# Mutating a minibinder against a bacterial Fido domain-containing protein

The target is a Fido domain-containing protein from bacteria.

Target sequence: MSPKFLSLDDILFIHGEEIITAGGEPNIRDMEGIKACIESPKTTFDGVYLLDLYGMAAAYVSCFVFRHPFIDGNKRTALASCLTFLYLNGFEVNEEHEEELADLVVDLVTKKIDTDFLSDFLRTRSSPIS

Starting binder: MSRRERLLKKLARRYGYTFESEEGGIIKFKKTDEYSGITYYVYVRYDDDDDDDDDDDNLYIDVSTDDDSEDARRNARIIYATVRRLFRRLLRRQ

Modelled complex:
């Protein structure tokens, strides 16, 4: 089954909704950075994706938090994009784990964990959409 | 109309969704993409009018489209996931 990836329009929609809800500057600092983040999960070798679904979700997070392409809302957009990508592909992180996931995004920014740790968390805490 | 309903209408309008109807406690918004001509509908219902019960079971959100293409269904799912996450956050943070 081929993964369903987020488009530029999807990311801009998600970011806009996060800004409306929680506040912040809506403008984009680095559009090319956003485009790079859209491509980061799609890395292939010999025509095969290198990352599994959860690695792809974690790649969105890492890219947004470290490239920081928005003026505000990079962590929120990273988390929301991760969850939306999983949902689009038939999986969700249970609500009881979403606060823990938000804390892990902060831990990723501060280098307490790495992307592989985040990927493993997503793999073990996601369930098929009922 | 509750404070949350006013906020929902304000948010929908900012992103180009227009109010269409309110029937049976369900508020319906729509947006037509000007390039594709595809219309997306967002249905929102919140049954409790601020008594002490802030249960998630009282929140209904659905997104549909008048086009059965794979792209339209995909976009509807993205809208749903985004709107559901944001509204649940608003209800939990009051």
């Amino acid at each position: 089954m081929s993964p369903k990836f987020l488009s530029l329009d999807d990311i801009l929609f998600i970011h806009g909704e996060e800004i409306i809800t929680a506040g912040g500057e809506p403008n984009i600092r680095d559009m090319e950075g956003i485009k790079a983040c859209i491509e980061s999960p799609k890395t292939t070798f010999d025509g095969v994706y290198l990352l599994d679904l959860y690695g792809m979700a974690a790649a969105y997070v890492s890219c947004f938090v470290f490239r920081h392409p928005f003026i505000d809302g990079n962590k929120r957009t990273a988390l929301a994009s991760c969850l939306t990508f999983l949902y689009l592909n038939g999986f969700e992180v249970n609500e009881e784990h979403e606060e823990e996931l938000a804390d892990l995004v902060v831990d990723l920014v501060t280098k307490k964990i790495d992307t592989d740790f985040l990927s493993d968390f997503l793999r073990t805490r996601s369930s098929p959409i009922s | 109309m509750s404070r949350r309903e006013r906020l929902l209408k304000k948010l929908a309008r900012r992103y180009g969704y227009t109010f269409e109807s309110e029937e049976g406690g369900i508020i319906k918004f729509k947006k037509t993409d000007e390039y594709s001509g595809i219309t997306y509908y967002v249905y929102v219902r919140y049954d409790d009018d601020d008594d002490d019960d802030d249960d998630d079971d009282n929140l209904y959100i659905d997104v549909s489209t008048d086009d059965d293409s794979e792209d339209a269904r995909r976009n509807a799912r993205i809208i749903y996931a985004t709107v559901r996450r944001l509204f649940r956050r608003l209800l939990r943070r009051q």

Every structure and every effect on binding described here is a computed prediction, not a measurement.

## 1. Positions 11 and 82

The binder's L11, on its first helix, grazes the target's I20, and T82, on its second, rests against the target's F13 and E17. Would you expect L to V at position 11 and T to L at position 82 to loosen its hold?

Yes, the predicted hold loosens, and the starting design remains the incumbent, the best so far. The mutant cannot be placed reliably on the target, so no contacts explain the loss.

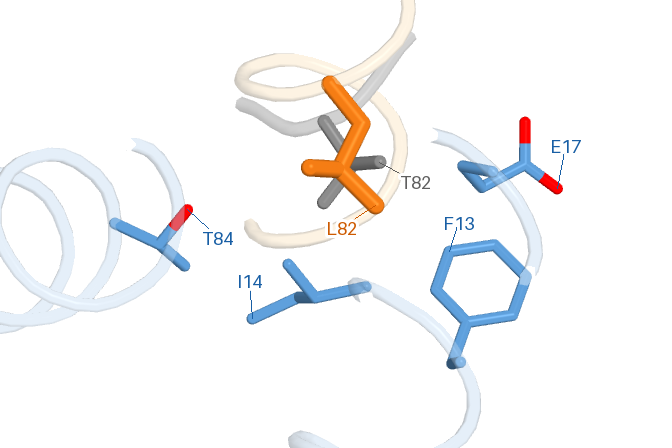
T to L at position 82 beside the target's F13, I14, E17 and T84, with the old side chain gray, the new one orange and target residues blue. These views use one predicted model apiece and draw its polar contacts as dashes; a bond that most other predictions lack is treated as absent in the text.

## 2. Positions 15 and 86

The binder's Y15 lies against the target's E17 and I20 and hydrogen-bonds to the E17 backbone, while L86 meets the target's E17 and T21. With Y to F at position 15 and L to F at position 86, does the mutant hold on as well as before?

No, it is predicted to hold on less well and is dropped. Its placement is uncertain, so neither the missing hydroxyl at 15 nor the added bulk at 86 can be singled out.

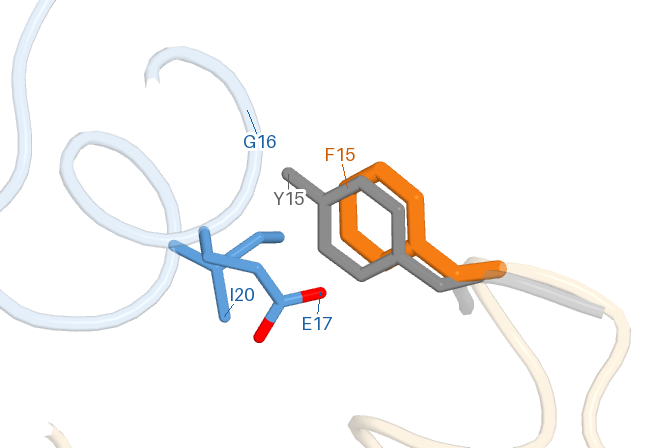
Y to F at position 15, with the mutant overlaid on the earlier pose, near the target's G16, E17 and I20.

## 3. Positions 78 and 93

On the binder's second helix, I78 nestles among the target's D10, T84 and L88, whereas R93 has no lasting partner. What happens to binding with I to T at position 78 and R to F at position 93?

Predicted binding deteriorates, and the incumbent stays. No dependable pose emerges. Small, polar threonine may cover this patch poorly, though the other mutation could contribute.

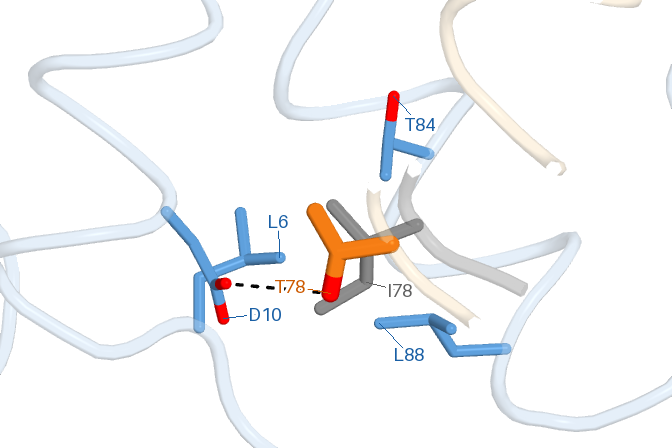
I to T at position 78 among the target's L6, D10, T84 and L88.

## 4. Positions 11 and 80

The binder's L11 only brushes the target's I20, while Y80 leans on the target's Y87. Tighter or looser binding after L to G at position 11 and Y to I at position 80?

Looser, by prediction, so neither is kept. The complex is too uncertain to read, but glycine tends to destabilize helices, and isoleucine has no ring to set against the target's tyrosine.

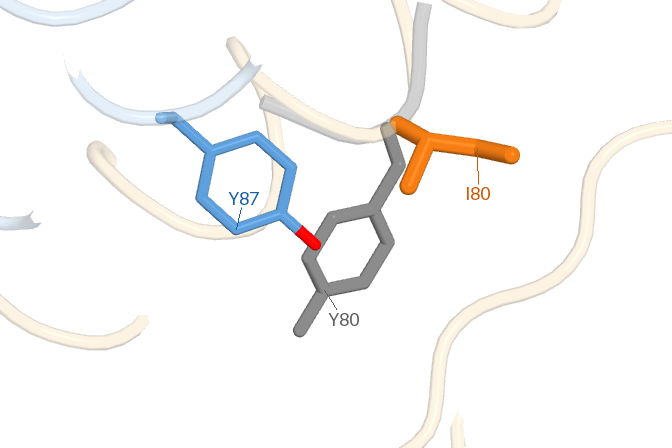
Y to I at position 80 next to the target's Y87.

## 5. Position 15

The binder's Y15, on the first helix, touches the target's E17 and I20 and hydrogen-bonds to the backbone of that glutamate. Would you expect Y to L at position 15 to loosen the hold?

No, the predicted hold becomes far tighter, and this mutant is the new incumbent. L15 gives up the hydrogen bond but keeps both neighbors. The binder's L11 now reaches the target's T21 and R77 the target's Y87, although binder D57 nears the like-charged target E95. A compact aliphatic side chain probably lets the helices settle better than a ring does.

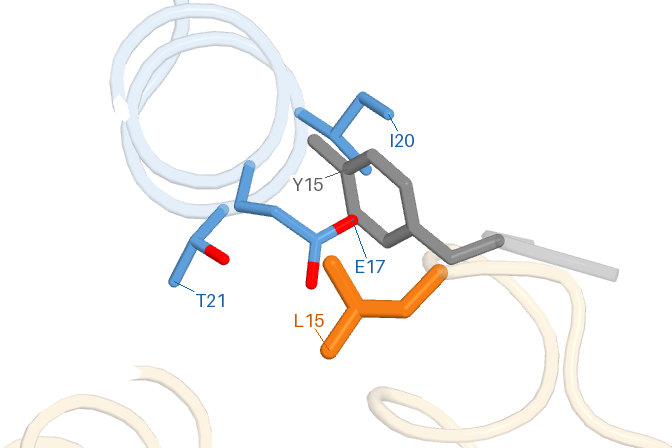
Y to L at position 15, with the old binder overlaid on the new pose, near the target's E17, I20 and T21.

## 6. Positions 14 and 55

The binder's R14 lies along the target's I20 and hydrogen-bonds to its backbone, while D55, in a binder loop, makes no consistent contact. With R to K at position 14 and D to P at position 55, does the mutant hold on as well?

Yes, and the prediction is even better, so both carry forward. K14 repeats arginine's contacts, P55 has no steady partner, and binder D54 approaches the similarly acidic target E95. These contacts do not explain the gain, though proline may help by stiffening the loop or trimming its negative charge.

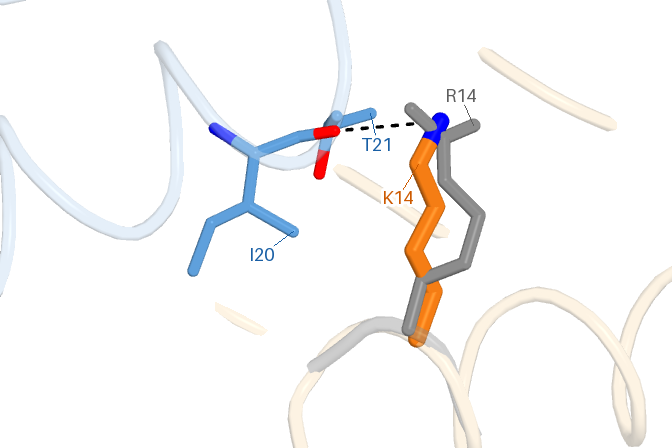
R to K at position 14 beside the target's I20 and T21.

## 7. Position 89

Near the end of the binder's second helix, R89 forms a salt bridge with the target's E18. What happens to binding when the binder carries R to L at position 89?

Predicted binding deteriorates sharply, and the mutant is discarded. Shorter and uncharged, L89 finds no stable contact with the target. Since this mutation comes alone, it suggests that the salt bridge is an important anchor.

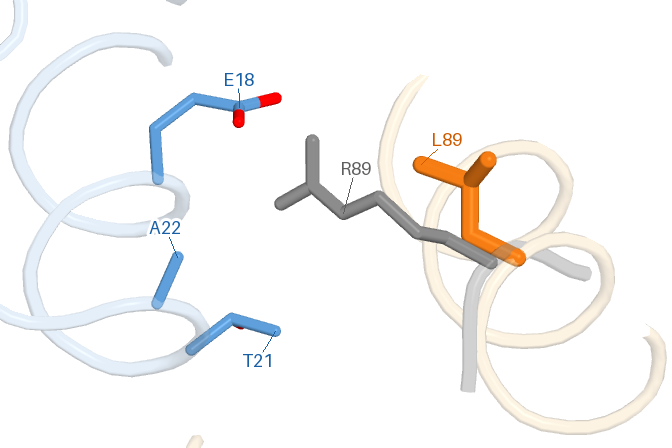
R to L at position 89 near the target's E18, T21 and A22.

## 8. Positions 86 and 88

The binder's L86 sits against the target's E17 and T21, and R88 pairs with the charge of the target's E95. Tighter or looser after L to K at position 86 and R to Y at position 88?

Far looser in the prediction, and the incumbent stands. K86 keeps both neighbors, adding a salt bridge to the target's E18 and a hydrogen bond to its T21. Y88 touches and hydrogen-bonds to target E95 but cannot balance its charge. Meanwhile, binder L11 loses target T21 and binder L15 loses target I20. The new polar bonds may not repay the lost packing and charge pair.

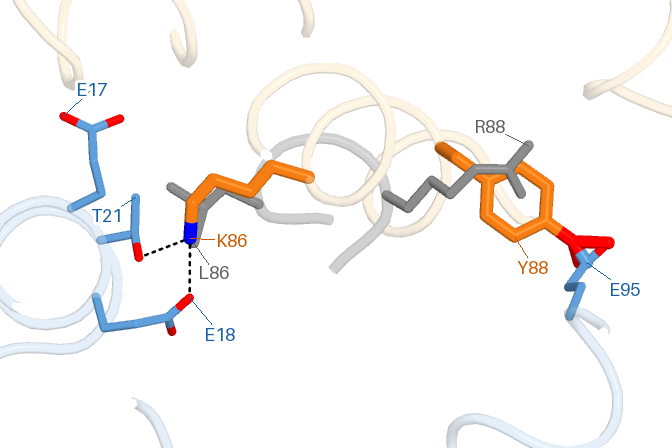
L to K at position 86 and R to Y at position 88, with the target's E17, E18, T21 and E95.

## 9. Positions 74 and 85

The incumbent's R74 forms a salt bridge with the target's D10, hydrogen-bonds to its F5 backbone and touches its L88. Binder R85 bridges to the target's E18 and touches its A80. Would you expect R to H at position 74 and R to I at position 85 to loosen the hold?

No, the modelled hold tightens, and both are adopted. H74 rests on target D10 and hydrogen-bonds to it, while I85 fits against target A80 and L83, a nonpolar patch that plausibly suits isoleucine. Binder L15 also gains target T21, and binder R84 pairs with target E92, though binder I78 leaves target T84. Neither mutation can be credited alone.

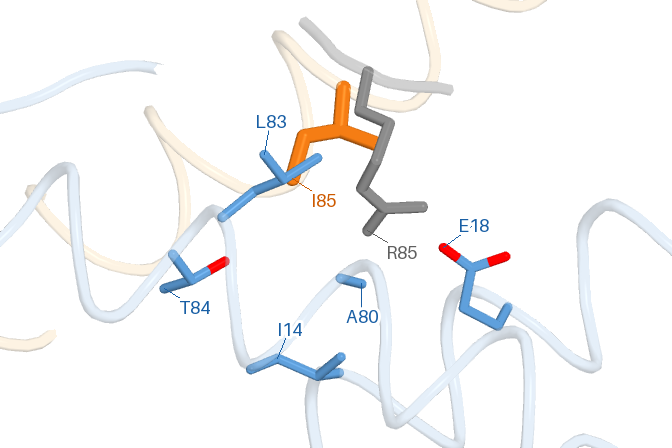
R to I at position 85 among the target's I14, E18, A80, L83 and T84.

## 10. Positions 15 and 86

The binder's L15 now contacts the target's E17, I20 and T21, and L86 shares that threonine. With L to N at position 15 and L to K at position 86, does the mutant still hold on as well?

No, its predicted hold is much weaker, so both leucines stay. N15 makes only a hydrogen bond to target T21. K86 hydrogen-bonds to target T21 and E17 and forms a salt bridge with the latter, which loses its bond to binder T82. This stretch appears to favor nonpolar cover over extra polar bonds.

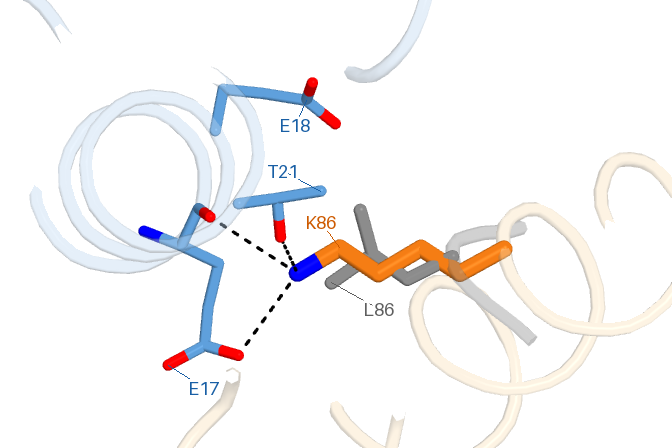
L to K at position 86 beside the target's E17, E18 and T21.

## 11. Positions 88 and 89

The binder's R88 lies against the target's E95 in a salt bridge, and R89 pairs with the target's E18. What happens to binding with R to I at position 88 and R to K at position 89?

Binding is expected to deteriorate, and both arginines remain. K89 preserves its bridge, but I88 scarcely reaches target E95. Losing that charge pair is a likely cost, despite a new hydrogen bond from binder R92 to the target's E95 backbone. Lysine may also be an imperfect substitute.

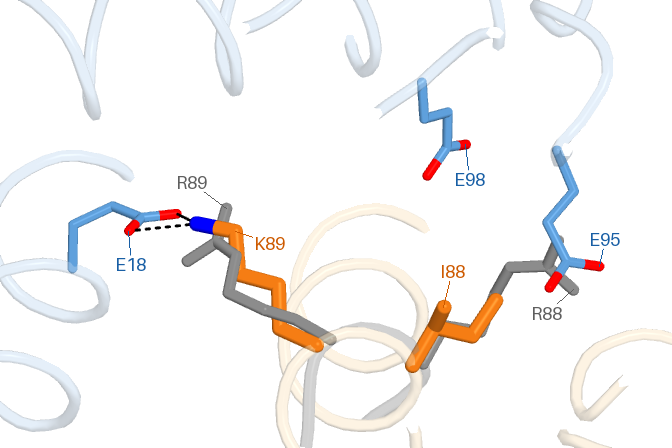
R to I at position 88 and R to K at position 89, with the target's E18, E95 and E98.

## 12. Positions 14 and 77

The binder's K14 touches the target's I20 and hydrogen-bonds to its backbone. Binder R77 rests on the target's Y87, near its positively charged K4. Tighter or looser after K to E at position 14 and R to N at position 77?

Neither, really: predicted binding is about level, and the incumbent stays. E14 loses the hydrogen bond and only skims target I20, while N77 keeps target Y87 without the repulsion. The effects may cancel, or both may be small.

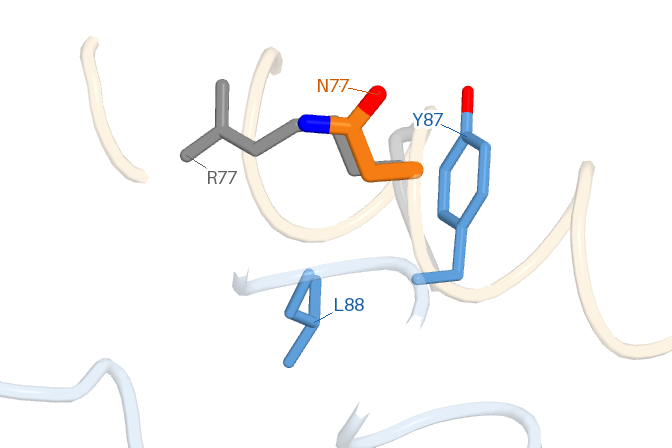
R to N at position 77 near the target's Y87 and L88.

## 13. Positions 14 and 89

The incumbent's K14 still engages the target's I20, and R89 the target's E18. Would you expect K to A at position 14 and R to K at position 89 to loosen the hold?

Yes, the computed hold loosens greatly, and neither is retained. A14 hardly meets target I20, and binder L15 slips off target T21, although K89 keeps the salt bridge. Both mutants carrying K89 fare worse, hinting that arginine's reach or geometry matters beyond its charge, but neither isolates that change.

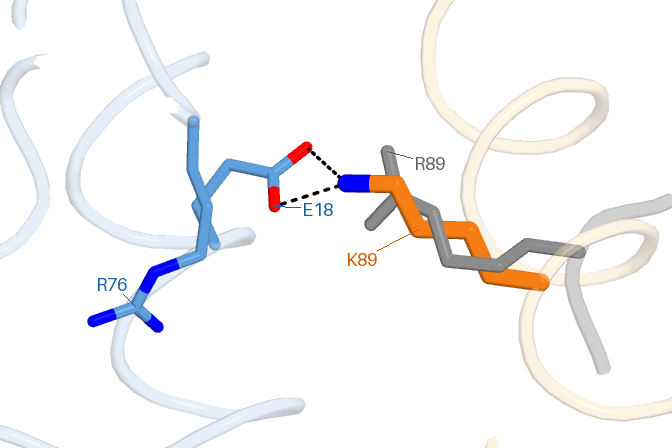
R to K at position 89 with the target's E18 and R76.

## 14. Positions 81 and 82

Midway along the binder's second helix, A81 touches the target's T84 and Y87, while T82 meets the target's F13 and hydrogen-bonds to its E17. With A to K at position 81 and T to V at position 82, does the mutant hold on as well?

Yes, it is predicted to hold even better and becomes the incumbent. K81 stretches across the target's L83, T84 and Y87 to form a salt bridge with its E92, while binder R84 switches from that glutamate to target E95. V82 sits against target F13 and E17. Binder R92 loses its bridge to target E98, and binder L15 leaves target T21.

Lysine plausibly supplies both packing and charge, and valine offers a nonpolar surface without the bulk of the leucine tried earlier. Their separate contributions are unknown.

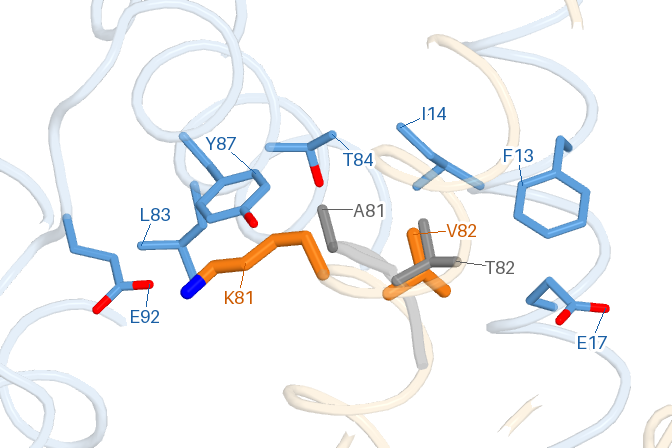
A to K at position 81 and T to V at position 82 among the target's F13, I14, E17, L83, T84, Y87 and E92.

## 15. Positions 56 and 78

The binder's loop residue D56 sits near the like-charged target E95, and I78 contacts the target's D10, F13, T84 and L88. What happens to binding with D to G at position 56 and I to V at position 78?

Predicted binding stays about level, so the incumbent is unchanged. G56 removes the repulsion, and V78 keeps all those neighbors except target D10. Valine seems to preserve enough nonpolar packing, although the loop change could mask a cost.

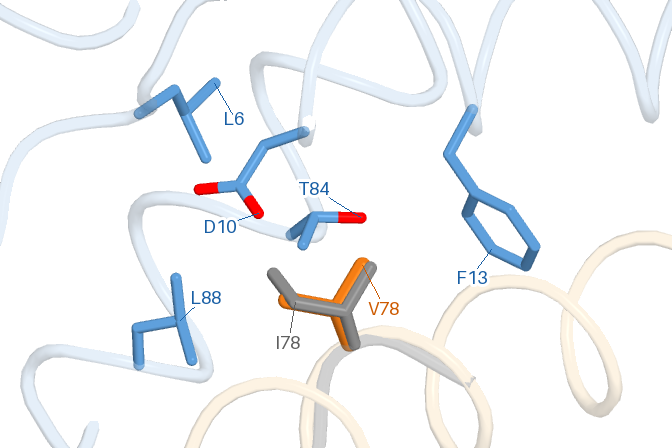
I to V at position 78 among the target's L6, D10, F13, T84 and L88.

## 16. Positions 31 and 85

K31, on the binder's second strand, lightly touches the target's E17, and I85 fits against the target's A80 and L83. Tighter or looser after K to V at position 31 and I to L at position 85?

Much looser, as modelled, and the mutant is rejected. L85 keeps the same partners, V31 has no regular one, and binder Y17 gains a hydrogen bond to target E17. The contacts do not account for so large a drop. Isoleucine's shape may matter, or lysine's charge near the acidic target.

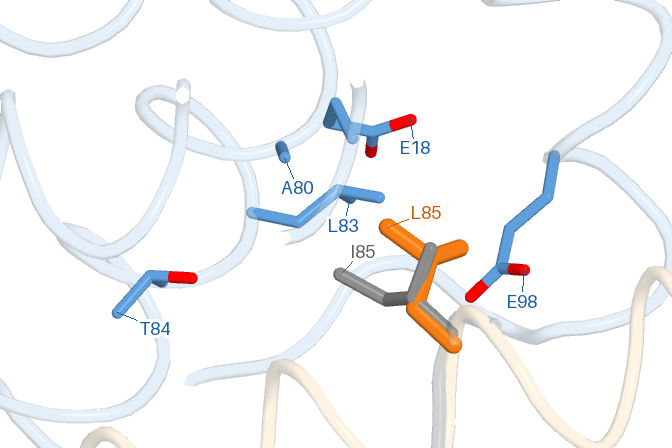
I to L at position 85 near the target's E18, A80, L83, T84 and E98.

## 17. Positions 54 and 79

The binder's D54 has no persistent contact from its loop, while I79 leans on the target's F13. Would you expect D to L at position 54 and I to T at position 79 to loosen the hold?

No, the predicted hold is essentially unchanged, and the incumbent remains. L54 stays unengaged, T79 just brushes target F13, and binder R77 gains a hydrogen bond to the target's L88 backbone. Binder I78 and V82 may already cover the phenylalanine adequately.

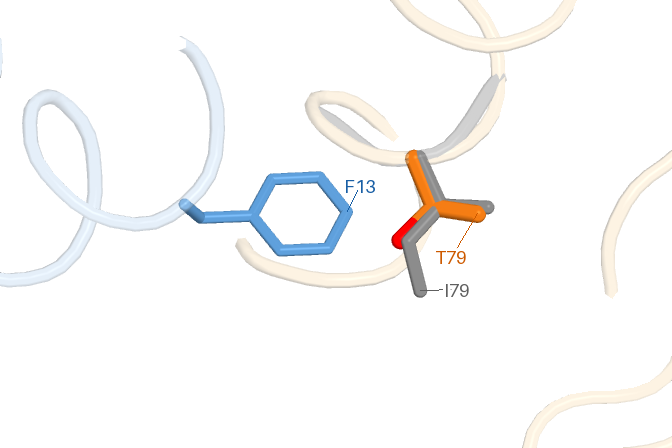
I to T at position 79 beside the target's F13.

## 18. Position 77

The incumbent's R77 touches the target's L88 and lies close to its positive K4. With R to A at position 77, does the mutant still hold on as well?

Yes, about as well by prediction, so it does not displace the incumbent. A77 contacts the target's Y87 instead and avoids the repulsion. Together with the earlier asparagine mutant, this suggests a tolerant position.

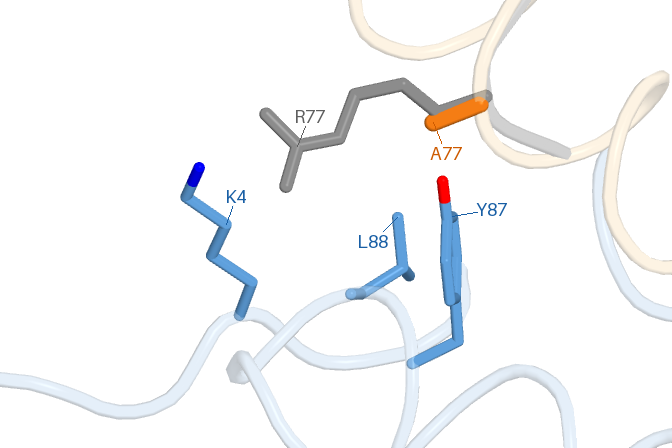
R to A at position 77 near the target's K4, Y87 and L88.

## What does this target want from a binder?

The best design is mutant 14, which has a confidently modelled interface and is predicted to bind far better than the start. Its new residues are K14, L15, P55, H74, K81, V82 and I85.

Final binder: MSRRERLLKKLARKLGYTFESEEGGIIKFKKTDEYSGITYYVYVRYDDDDDDDDPDDNLYIDVSTDDDSEDARHNARIIYKVVRILFRRLLRRQ

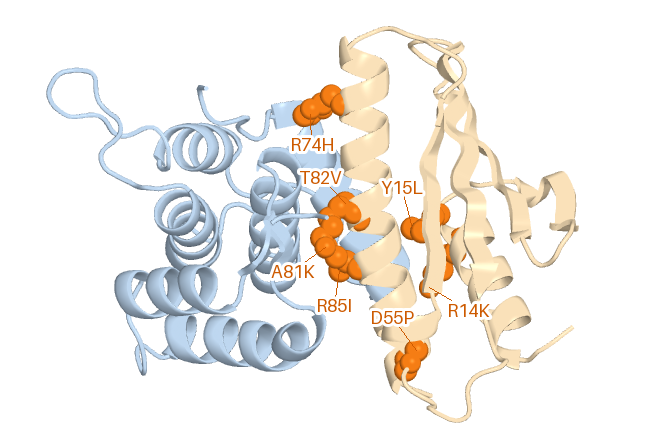
The whole final complex, with the target pale blue, the binder pale orange and side chains that differ from the start as orange spheres.

The predictions favor a core of compact nonpolar side chains. Leucine at binder position 15, against the target's E17 and I20, is the only gain traced to a single mutation. Along the second helix, they favor isoleucine or valine at 78 and valine at 82 around target F13, isoleucine at 85 on target A80 and L83, and leucine at 86 on target E17 and T21.

Around that core, they favor long, positive side chains facing the target's glutamates: above all arginine at 89 for E18, along with lysine at 81 for E92, arginine at 84 for E95 and arginine at 88 for E95 and E98. Histidine at 74 appears to suit target D10, while binder positions 77 and 79 seem more forgiving.

They argue against removing the charge at 89. Less certainly, because these mutations came in pairs, they also disfavor lysine at 89, uncharged residues at 88, phenylalanine or polar replacements at 15 and 86, smaller residues at 11, and leucine at 82 or 85. Extra polar bonds that come at the expense of nonpolar packing are not expected to help.